Scientist: The target is the flagellar assembly factor FliW from Microbacteriaceae, possibly just one domain of it. The site is mostly loops, with some strand and helix residues, and the binder is an antibody Fv.

Target sequence: MTTTVEFLAAPVGLEPLRDFQLSPVDGADHLYALRSLADPDVRLYLLDGMLFPSYAPELTDEQAAELALRSSDDAALYLVVNPSTAQMTVNLLAPIVVNARSGRAAQVILEDKTWSIAAPLSGLI

Starting binder: VH: QVQLVQSGAEVKKPGASVKVSCKAFGYKGSLYLYHWVRQAPGQGLEWVGWIFEPLEDTNYAQKFQGRVTMTRDTSISTAYMELSRLRSDDTAVYYCARTNVTTDGLDIWGQGTMVTVSS VL: DIQMTQSPSSVSASVGDRVTIACRASESIDNFLNWYQQRPGKAPQLLIYAASNLHSGVPSRFSGSGSGTDFTLTINSLQPEDFATYYCQQYYDIPLTFGGGTKLEIK

Backbone model:
């Protein structure tokens, strides 16, 4: 299902783009494309955080409030993928968090800095 | 059971191109890399490259850059490798192999396709 | 490119013997190393992934160890079906590279 997502602030490196379309990639369970509505050549690939059940990052109260999250059930987590490396990696330090009710989103930089920005997928399951 | 079945042996002249197919049976959509690995007669294994099937995103070993093209057709669960400007030292068995990006190792291999390049 | 050096290039052994095969990477590859078995005329088959983990269905007489640059495949109590060529392969960085192979022959 394709969903419109509005970022509170542009994802890192994509300023000033805030409005995106999140759509599943055909034939690829848990893989999504995040495509800028303003500049269609700008896109990210995301894996659904549900693929990684041991990844349970904590948001600050401020981060949750800015996204209007009422509970953890409102939040959909996505991990930015780099598919062009020998080990496909994901950014665990800066997940994309979407309020599943409103489509409000942020790329959240977690306070626990032990999370890798380039974690190999082969090690996460 | 997942199975990879490759196209049949090819005999080519120098300068020609070859396109090898690799069809997956028992396949369910997921996050697969299809690798191509070749083996010259009596020699070891050499990685040619891979294609990330969902996005058709590729990586090629430098020695093949400019001569190899990897593609796929998701509607028939088939990956392809095309090698152009063939030389006698491209004579080899060409294997396709698959892995899920969340797991390690090339656990499913095709039977291999012999490509012979001779004048 | 990361070079993988296997030793020995060949070894003769008898059924029941223990064989050890070494693989050295030109730089640290952490534990991102696979081992494959290839019987004559057949495609390679995965034996061990991530340096030490047996792939499903692989007999327990196979084991792998090592990390960083030095890795070892051990085959305890050789069986007739184990006479084949063995390859290590790093998947730490592109291009993926294989060792030169170790041919295990019947003495």
């Amino acid at each position: 299902m394709t969903t419109t997502v509005e970022f509170l602030a542009a994802p890192v490196g994509l300023e000033p783009l805030r409005d995106f379309q999140l759509s599943p990639v055909d034939g690829a369970d848990h893989l999504y494309a995040l495509r800028s509505l303003a500049d269609p050549d700008v896109r990210l690939y995301l894996l659904d955080g549900m693929l990684f059940p041991s990844y349970a990052p904590e948001l600050t109260d401020e981060q949750a409030a800015e996204l209007a999250l009422r509970s953890s059930d409102d939040a959909a987590l996505y991990l930015v993928v780099n598919p062009s490396t020998a080990q496909m990696t994901v950014n665990l330090l800066a997940p994309i968090v979407v309020n599943a009710r409103s489509g409000r989103a942020a790329q959240v930089i977690l306070e626990d800095k032990t999370w890798s920005i380039a974690a190999p997928l082969s090690g996460l399951i | 059971q997942v199975q990879l079945v490759q196209s049949g042996a090819e005999v080519k002249k120098p300068g020609a191109s070859v396109k090898v197919s690799c069809k997956a049976f028992g396949y369910k959509g997921s996050l697969y890399l299809y690798h191509w690995v070749r083996q010259a007669p009596g020699q070891g294994l050499e990685w040619v490259g891979w294609i990330f099937e969902p996005l058709e995103d590729t990586n090629y070993a430098q020695k093949f850059q400019g001569r190899v093209t990897m593609t796929r057709d998701t509607s028939i669960s088939t990956a392809y490798m095309e090698l152009s400007r063939l030389r006698s030292d491209d004579t080899a068995v060409y294997y396709c192999a698959r892995t899920n990006v969340t797991t390690d190792g090339l656990d499913i291999w095709g039977q291999g396709t012999m490509v012979t390049v001779s004048s | 490119d990361i070079q993988m050096t296997q030793s020995p290039s060949s070894v003769s052994a008898s059924v029941g013997d223990r064989v050890t095969i070494a693989c050295r990477a030109s730089e640290s590859i952490d534990n991102f190393l696979n081992w494959y078995q290839q019987r004559p005329g057949k495609a390679p088959q995965l034996l061990i992934y991530a340096a030490s983990n047996l792939h499903s269905g692989v007999p327990s007489r196979f084991s792998g160890s090592g990390s960083g640059t030095d890795f070892t495949l051990t085959i305890n109590s050789l069986q007739p079906e184990d006479f084949a060529t063995y390859y290590c392969q790093q998947y730490y960085d592109i291009p993926l590279t294989f060792g030169g192979g170790t041919k295990l022959e019947i003495k």

How do they meet?

Colleague: These binders have not been made or tested, so every structure and outcome is a prediction. H: and L: mark the binder's heavy and light chains, target residues have no prefix, and numbering is sequential along each chain. The heavy loops cover hydrophobic residues including Leu31, Met88 and Leu121, while the light chain meets Thr85, Ala86, Gln87 and Pro120.

Scientist: What happens with glycine in place of H:Asp104, in CDR-H3?

Colleague: Computed binding goes down. The aspartate hydrogen-bonds to Ser122, whereas the variant has no reliable placement. Glycine removes the side chain and may loosen the loop.

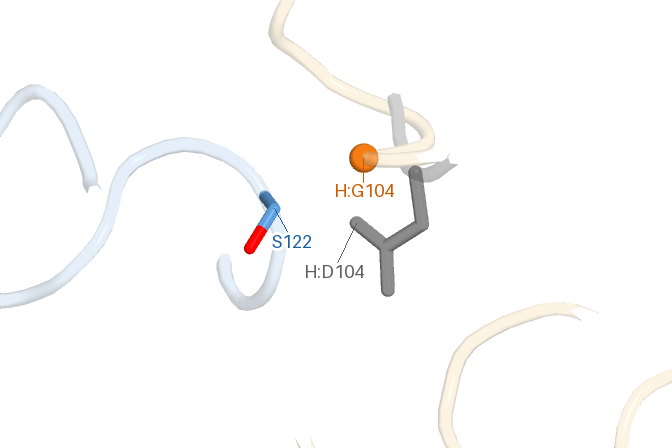
Glycine in place of H:Asp104 near Ser122, overlaid on the earlier pose, with the old side chain gray, the new residue orange and the target blue. Dashes in these pictures mark polar contacts in a single prediction; the text follows the consensus of the predictions, so the two can differ.

Scientist: And arginine in place of H:Thr102, in the same loop?

Colleague: That is predicted to be damaging. Threonine rests against Ile125. The long, charged arginine may be hard to accommodate in this design, but its position is uncertain.

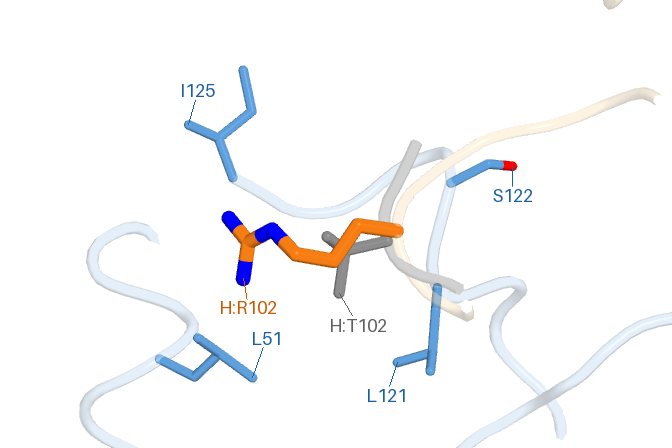
Arginine in place of H:Thr102, with Leu51, Leu121, Ser122 and Ile125.

Scientist: What about methionine in place of H:Phe52, in CDR-H2?

Colleague: The modelled interaction gets weaker. Phenylalanine lies against Leu31 and Met88, and no dependable arrangement emerges with methionine. Both are hydrophobic, so the flat, rigid ring probably matters.

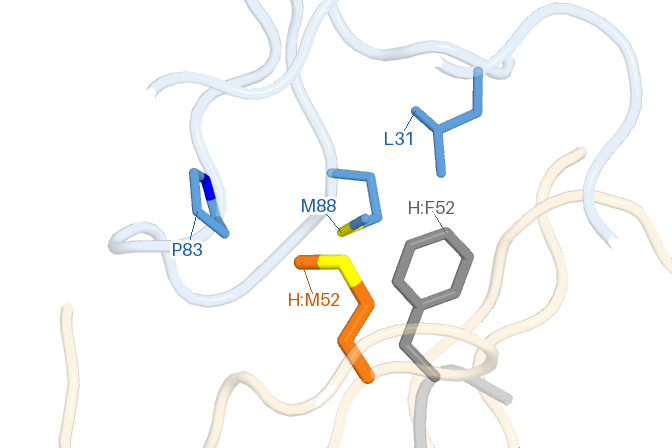
Methionine in place of H:Phe52, with Leu31, Pro83 and Met88.

Scientist: How does asparagine in place of H:Asp104 fare?

Colleague: It is predicted to be tolerated, with no real gain, so it is not kept. The hydrogen bond to Ser122 fades to a slight touch, while H:Trp50 gains contact with Pro83. That bond appears dispensable when a similarly shaped polar residue stands in.

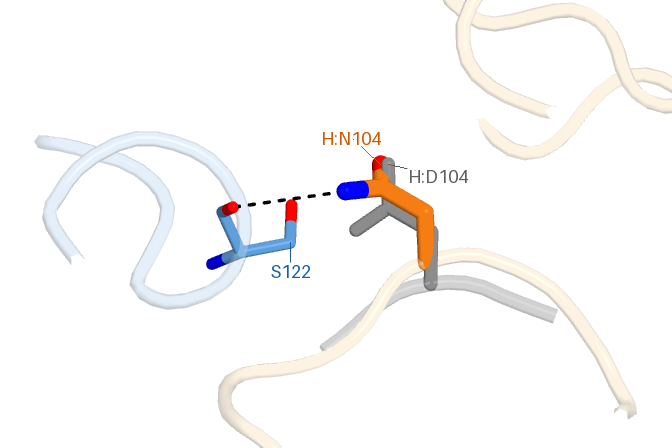
Asparagine in place of H:Asp104, beside Ser122.

Scientist: Suppose a trial combines asparagine in place of H:Phe52, tryptophan in place of H:Leu55 and alanine in place of L:Tyr91?

Colleague: The variant is inferior by the score, and its fit is unresolved. Originally H:Leu55 touches Val25, Leu31 and Tyr45, and L:Tyr91 hydrogen-bonds through its backbone to Gln87. Losing two rings or adding a bulky one could each be responsible.

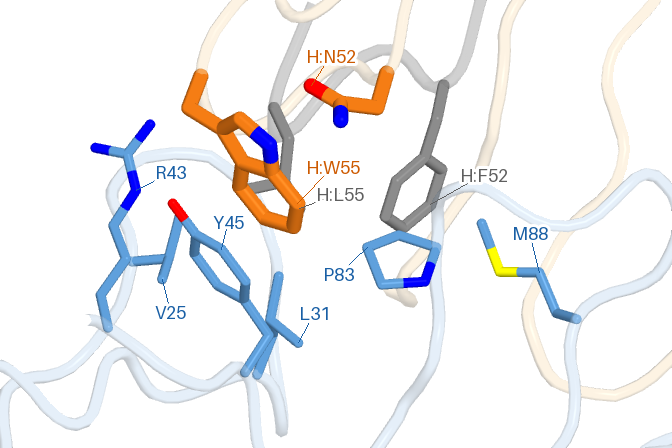
Tryptophan in place of H:Leu55 and asparagine in place of H:Phe52, with Val25, Leu31, Tyr45 and Met88.

Scientist: What does histidine in place of H:Asp104 do?

Colleague: Computed binding drops, and no trustworthy contact replaces the bond to Ser122. Taken with glycine and asparagine, this suggests the position suits a compact polar side chain.

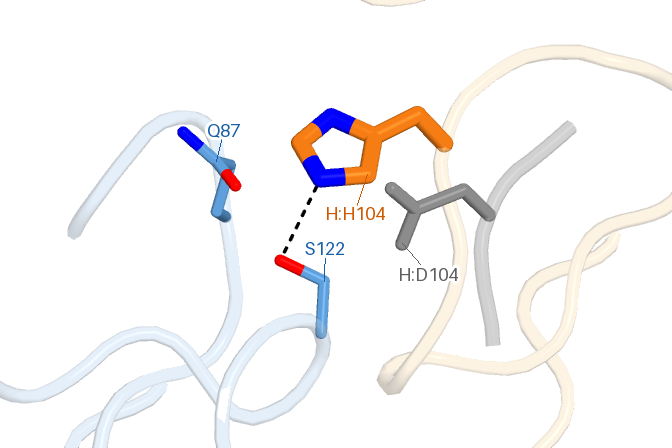
Histidine in place of H:Asp104, with Gln87 and Ser122.

Scientist: And leucine in place of H:Val101, arginine in place of L:Tyr91 and asparagine in place of L:Leu96?

Colleague: Together they are predicted to be damaging, leaving the start as the best design so far. The valine sits against Met88 and Leu121, and L:Leu96 grazes Ala86. Crowding or added polarity might disturb this region, but the new contacts are unknown.

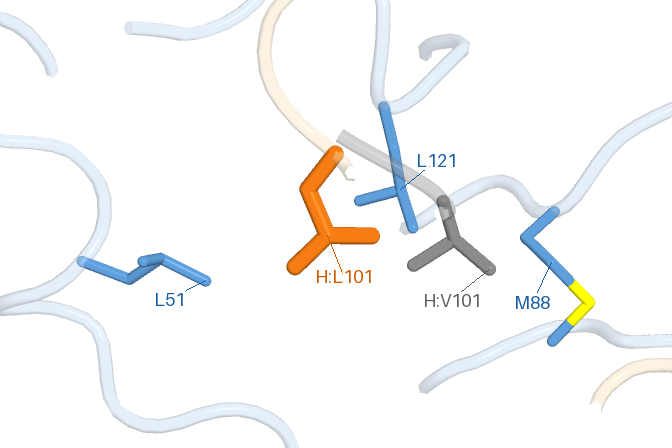
Leucine in place of H:Val101, with Leu51, Met88 and Leu121.

Scientist: What about glutamate in place of H:Asp57, arginine in place of H:Thr102 and phenylalanine in place of L:Ile94?

Colleague: Computed binding goes up sharply, and all three are carried forward. In CDR-H2, aspartate only brushes Pro83, but the longer glutamate hydrogen-bonds to Ser84. Arginine exchanges the Ile125 contact for packing against Leu51 and a hydrogen bond to its backbone. In CDR-L3, phenylalanine covers Thr85 and Ala86 as isoleucine does. H:Leu55 also gains contact with Pro83. This trial cannot divide the credit, though arginine's poor showing alone suggests that its effect depends on its companions.

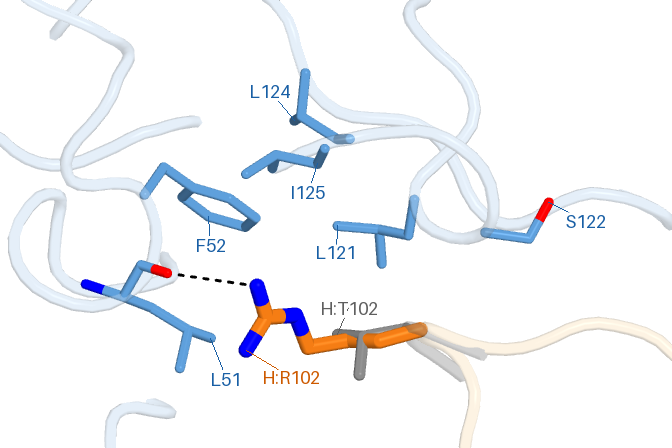
Arginine in place of H:Thr102, with Leu51, Phe52, Leu124 and Ile125.

Scientist: On that design, what follows from valine in place of H:Phe52, asparagine in place of L:Tyr92 and serine in place of L:Asp93?

Colleague: The modelled interaction gets much weaker, with no settled geometry. Beforehand, H:Phe52 spans Leu31, Pro83 and Met88, the L:Tyr92 backbone bonds to Gln87, and L:Asp93 skims Ala86 and Gln87. Valine may be too small for that hydrophobic patch, though the light-chain mutations could contribute.

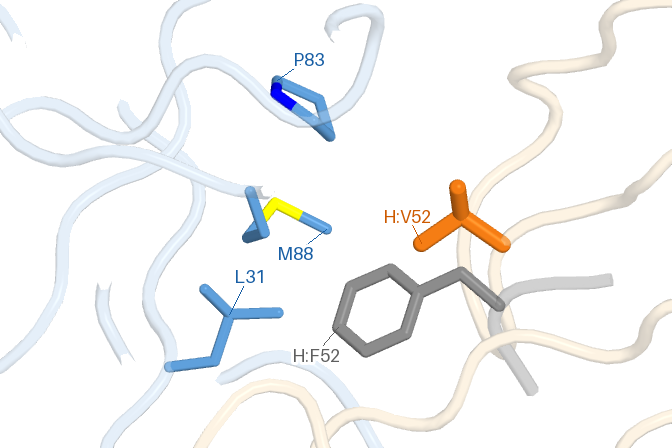
Valine in place of H:Phe52, with Leu31, Pro83 and Met88.

Scientist: And arginine in place of H:Gly29, in CDR-H1?

Colleague: By the score, it is inferior to the best design so far. Glycine has no steady contact, while arginine meets Gly27 and forms a salt bridge with Asp29. However, neighbouring H:Ser30 loses its packing against Ala28 and its hydrogen bond to the Asp29 backbone. An exposed charge pair may not repay those losses.

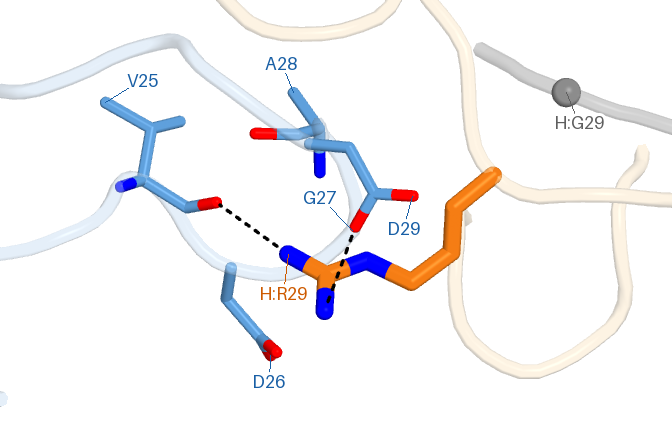
Arginine in place of H:Gly29, with Gly27, Ala28 and Asp29.

Scientist: How does valine in place of H:Arg102 compare?

Colleague: Computed binding goes down, so arginine stays. Valine finds Leu121 and Ile125 but gives up Leu51, including the backbone hydrogen bond. In this background, arginine's reach seems worth more than nearby hydrophobic packing.

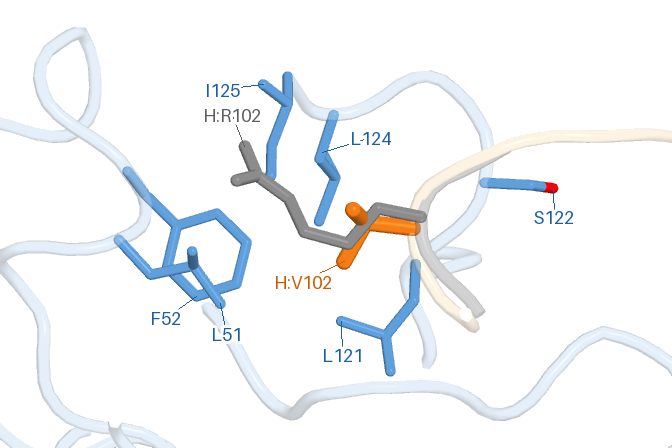
Valine in place of H:Arg102, with Leu51, Leu121 and Ile125.

Scientist: What of glutamine in place of H:Leu31, isoleucine in place of H:Phe52 and aspartate in place of H:Arg102?

Colleague: The combination is predicted to be severely damaging, and the binder cannot be placed with confidence. H:Leu31 normally nestles against the target's Leu31 and Leu47, a poor setting for polar glutamine. The ring over Met88 and the reach to Leu51 also go, so no single mutation can be blamed.

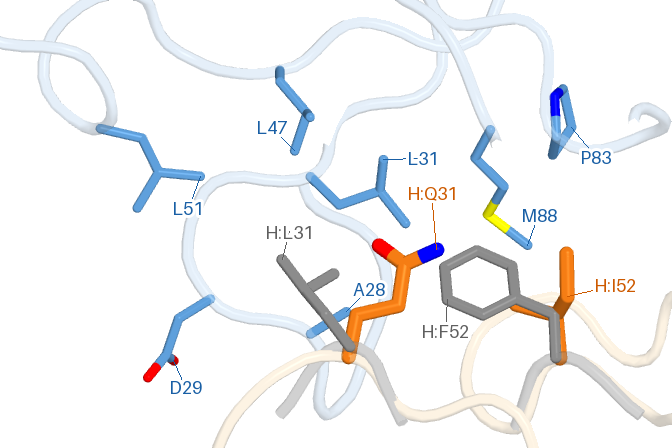
Glutamine in place of H:Leu31 and isoleucine in place of H:Phe52, overlaid on the earlier pose, with the target's Leu31, Leu47 and Met88.

Scientist: And isoleucine in place of H:Leu55, in CDR-H2?

Colleague: The modelled interaction gets stronger, making this the best design so far. Isoleucine keeps Tyr45 and Pro83 but lets go of Val25 and Leu31. Elsewhere, H:Glu57 gains packing against Pro83 and H:Arg102 against the target's Phe52, while H:Leu33 loses its packing with Met88. Branching nearer the backbone may let the loops settle more favorably.

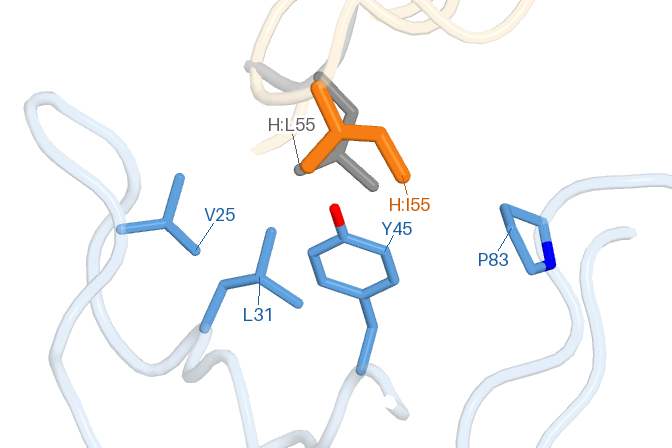
Isoleucine in place of H:Leu55, with Val25, Leu31, Tyr45 and Pro83.

Scientist: With that kept, what does isoleucine in place of H:Thr103 do?

Colleague: Computed binding is about unchanged, and threonine stays. Either CDR-H3 residue only grazes Ser122. H:Leu33 regains Met88 while H:Arg102 loses its bond to the Leu51 backbone, changes that may cancel.

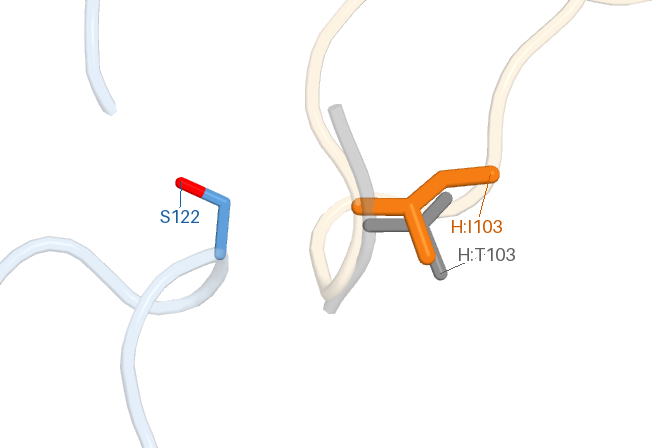
Isoleucine in place of H:Thr103, beside Ser122.

Scientist: What about isoleucine in place of L:Phe94, restoring the starting residue?

Colleague: That is far inferior by the score. The ring now lies along Ser84, Thr85 and Ala86, and without it the binding mode is uncertain. This trial isolates phenylalanine's importance in the current design, perhaps as a broad surface against that loop.

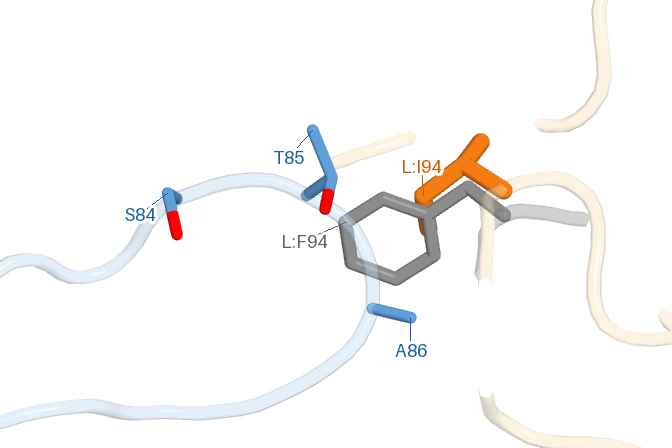
Isoleucine in place of L:Phe94, with Ser84, Thr85 and Ala86.

Scientist: And leucine in place of H:Gly29, phenylalanine in place of H:Leu33 and glycine in place of H:Val101?

Colleague: Computed binding falls steeply, leaving no convincing complex. The original CDR-H1 residues make only glancing contacts, but H:Val101 touches Met88 and Leu121 and shares a backbone-to-backbone hydrogen bond with Ser122. Glycine could loosen that anchor, although the two enlarged residues might also crowd the interface.

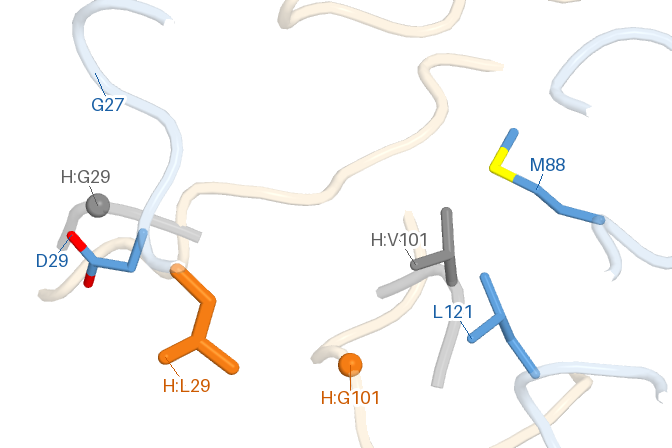
Glycine in place of H:Val101 and leucine in place of H:Gly29, overlaid on the earlier pose, with Gly27, Asp29, Met88 and Leu121.

Scientist: How does phenylalanine in place of H:Ile55 fare?

Colleague: The modelled interaction gets far weaker. Isoleucine fits against Tyr45 and Pro83. The ring may be too bulky there, though the variant's structure is too uncertain to confirm it.

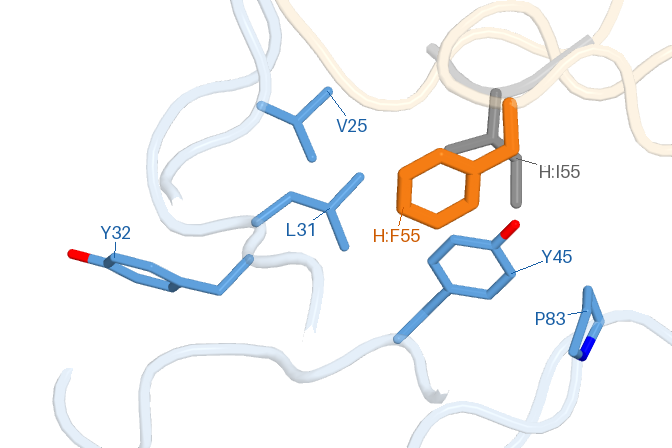
Phenylalanine in place of H:Ile55, with Val25, Leu31, Tyr45 and Pro83.

Scientist: Which design is best overall?

Colleague: The one with isoleucine in place of H:Leu55, glutamate in place of H:Asp57, arginine in place of H:Thr102 and phenylalanine in place of L:Ile94. It is far superior to the start by the score, and its interface is predicted with moderate confidence.

Final binder: VH: QVQLVQSGAEVKKPGASVKVSCKAFGYKGSLYLYHWVRQAPGQGLEWVGWIFEPIEETNYAQKFQGRVTMTRDTSISTAYMELSRLRSDDTAVYYCARTNVRTDGLDIWGQGTMVTVSS VL: DIQMTQSPSSVSASVGDRVTIACRASESIDNFLNWYQQRPGKAPQLLIYAASNLHSGVPSRFSGSGSGTDFTLTINSLQPEDFATYYCQQYYDFPLTFGGGTKLEIK

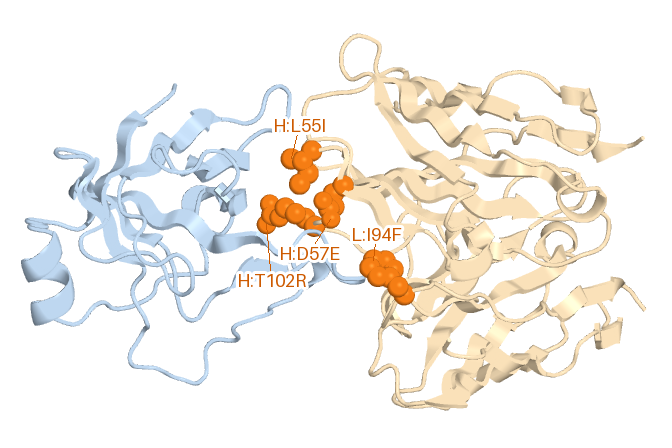
The whole final complex, with the target pale blue, the binder pale orange and side chains that differ from the start as orange spheres.

Scientist: So what does this target want from a binder?

Colleague: The predictions favor a closely fitted hydrophobic centre: an aromatic H:Phe52 over Leu31 and Met88, and a branched H:Ile55 against Tyr45 and Pro83. Aliphatic H:Leu31 and H:Val101 complete it, though neither is varied alone. Along the target loop from Ser84 to Gln87, they favor the ring of L:Phe94, accompanied by hydrogen bonds from H:Glu57 and the backbones of L:Tyr91 and L:Tyr92. In that setting, they prefer a long H:Arg102, which reaches the backbones of Leu51 and Leu124. Beside Ser122, a compact polar residue such as H:Asp104 appears suitable.

They argue against removing the rings of H:Phe52 or L:Phe94, putting a ring in place of H:Ile55, using glycine or histidine in place of H:Asp104, or adding a peripheral salt bridge at the expense of existing contacts.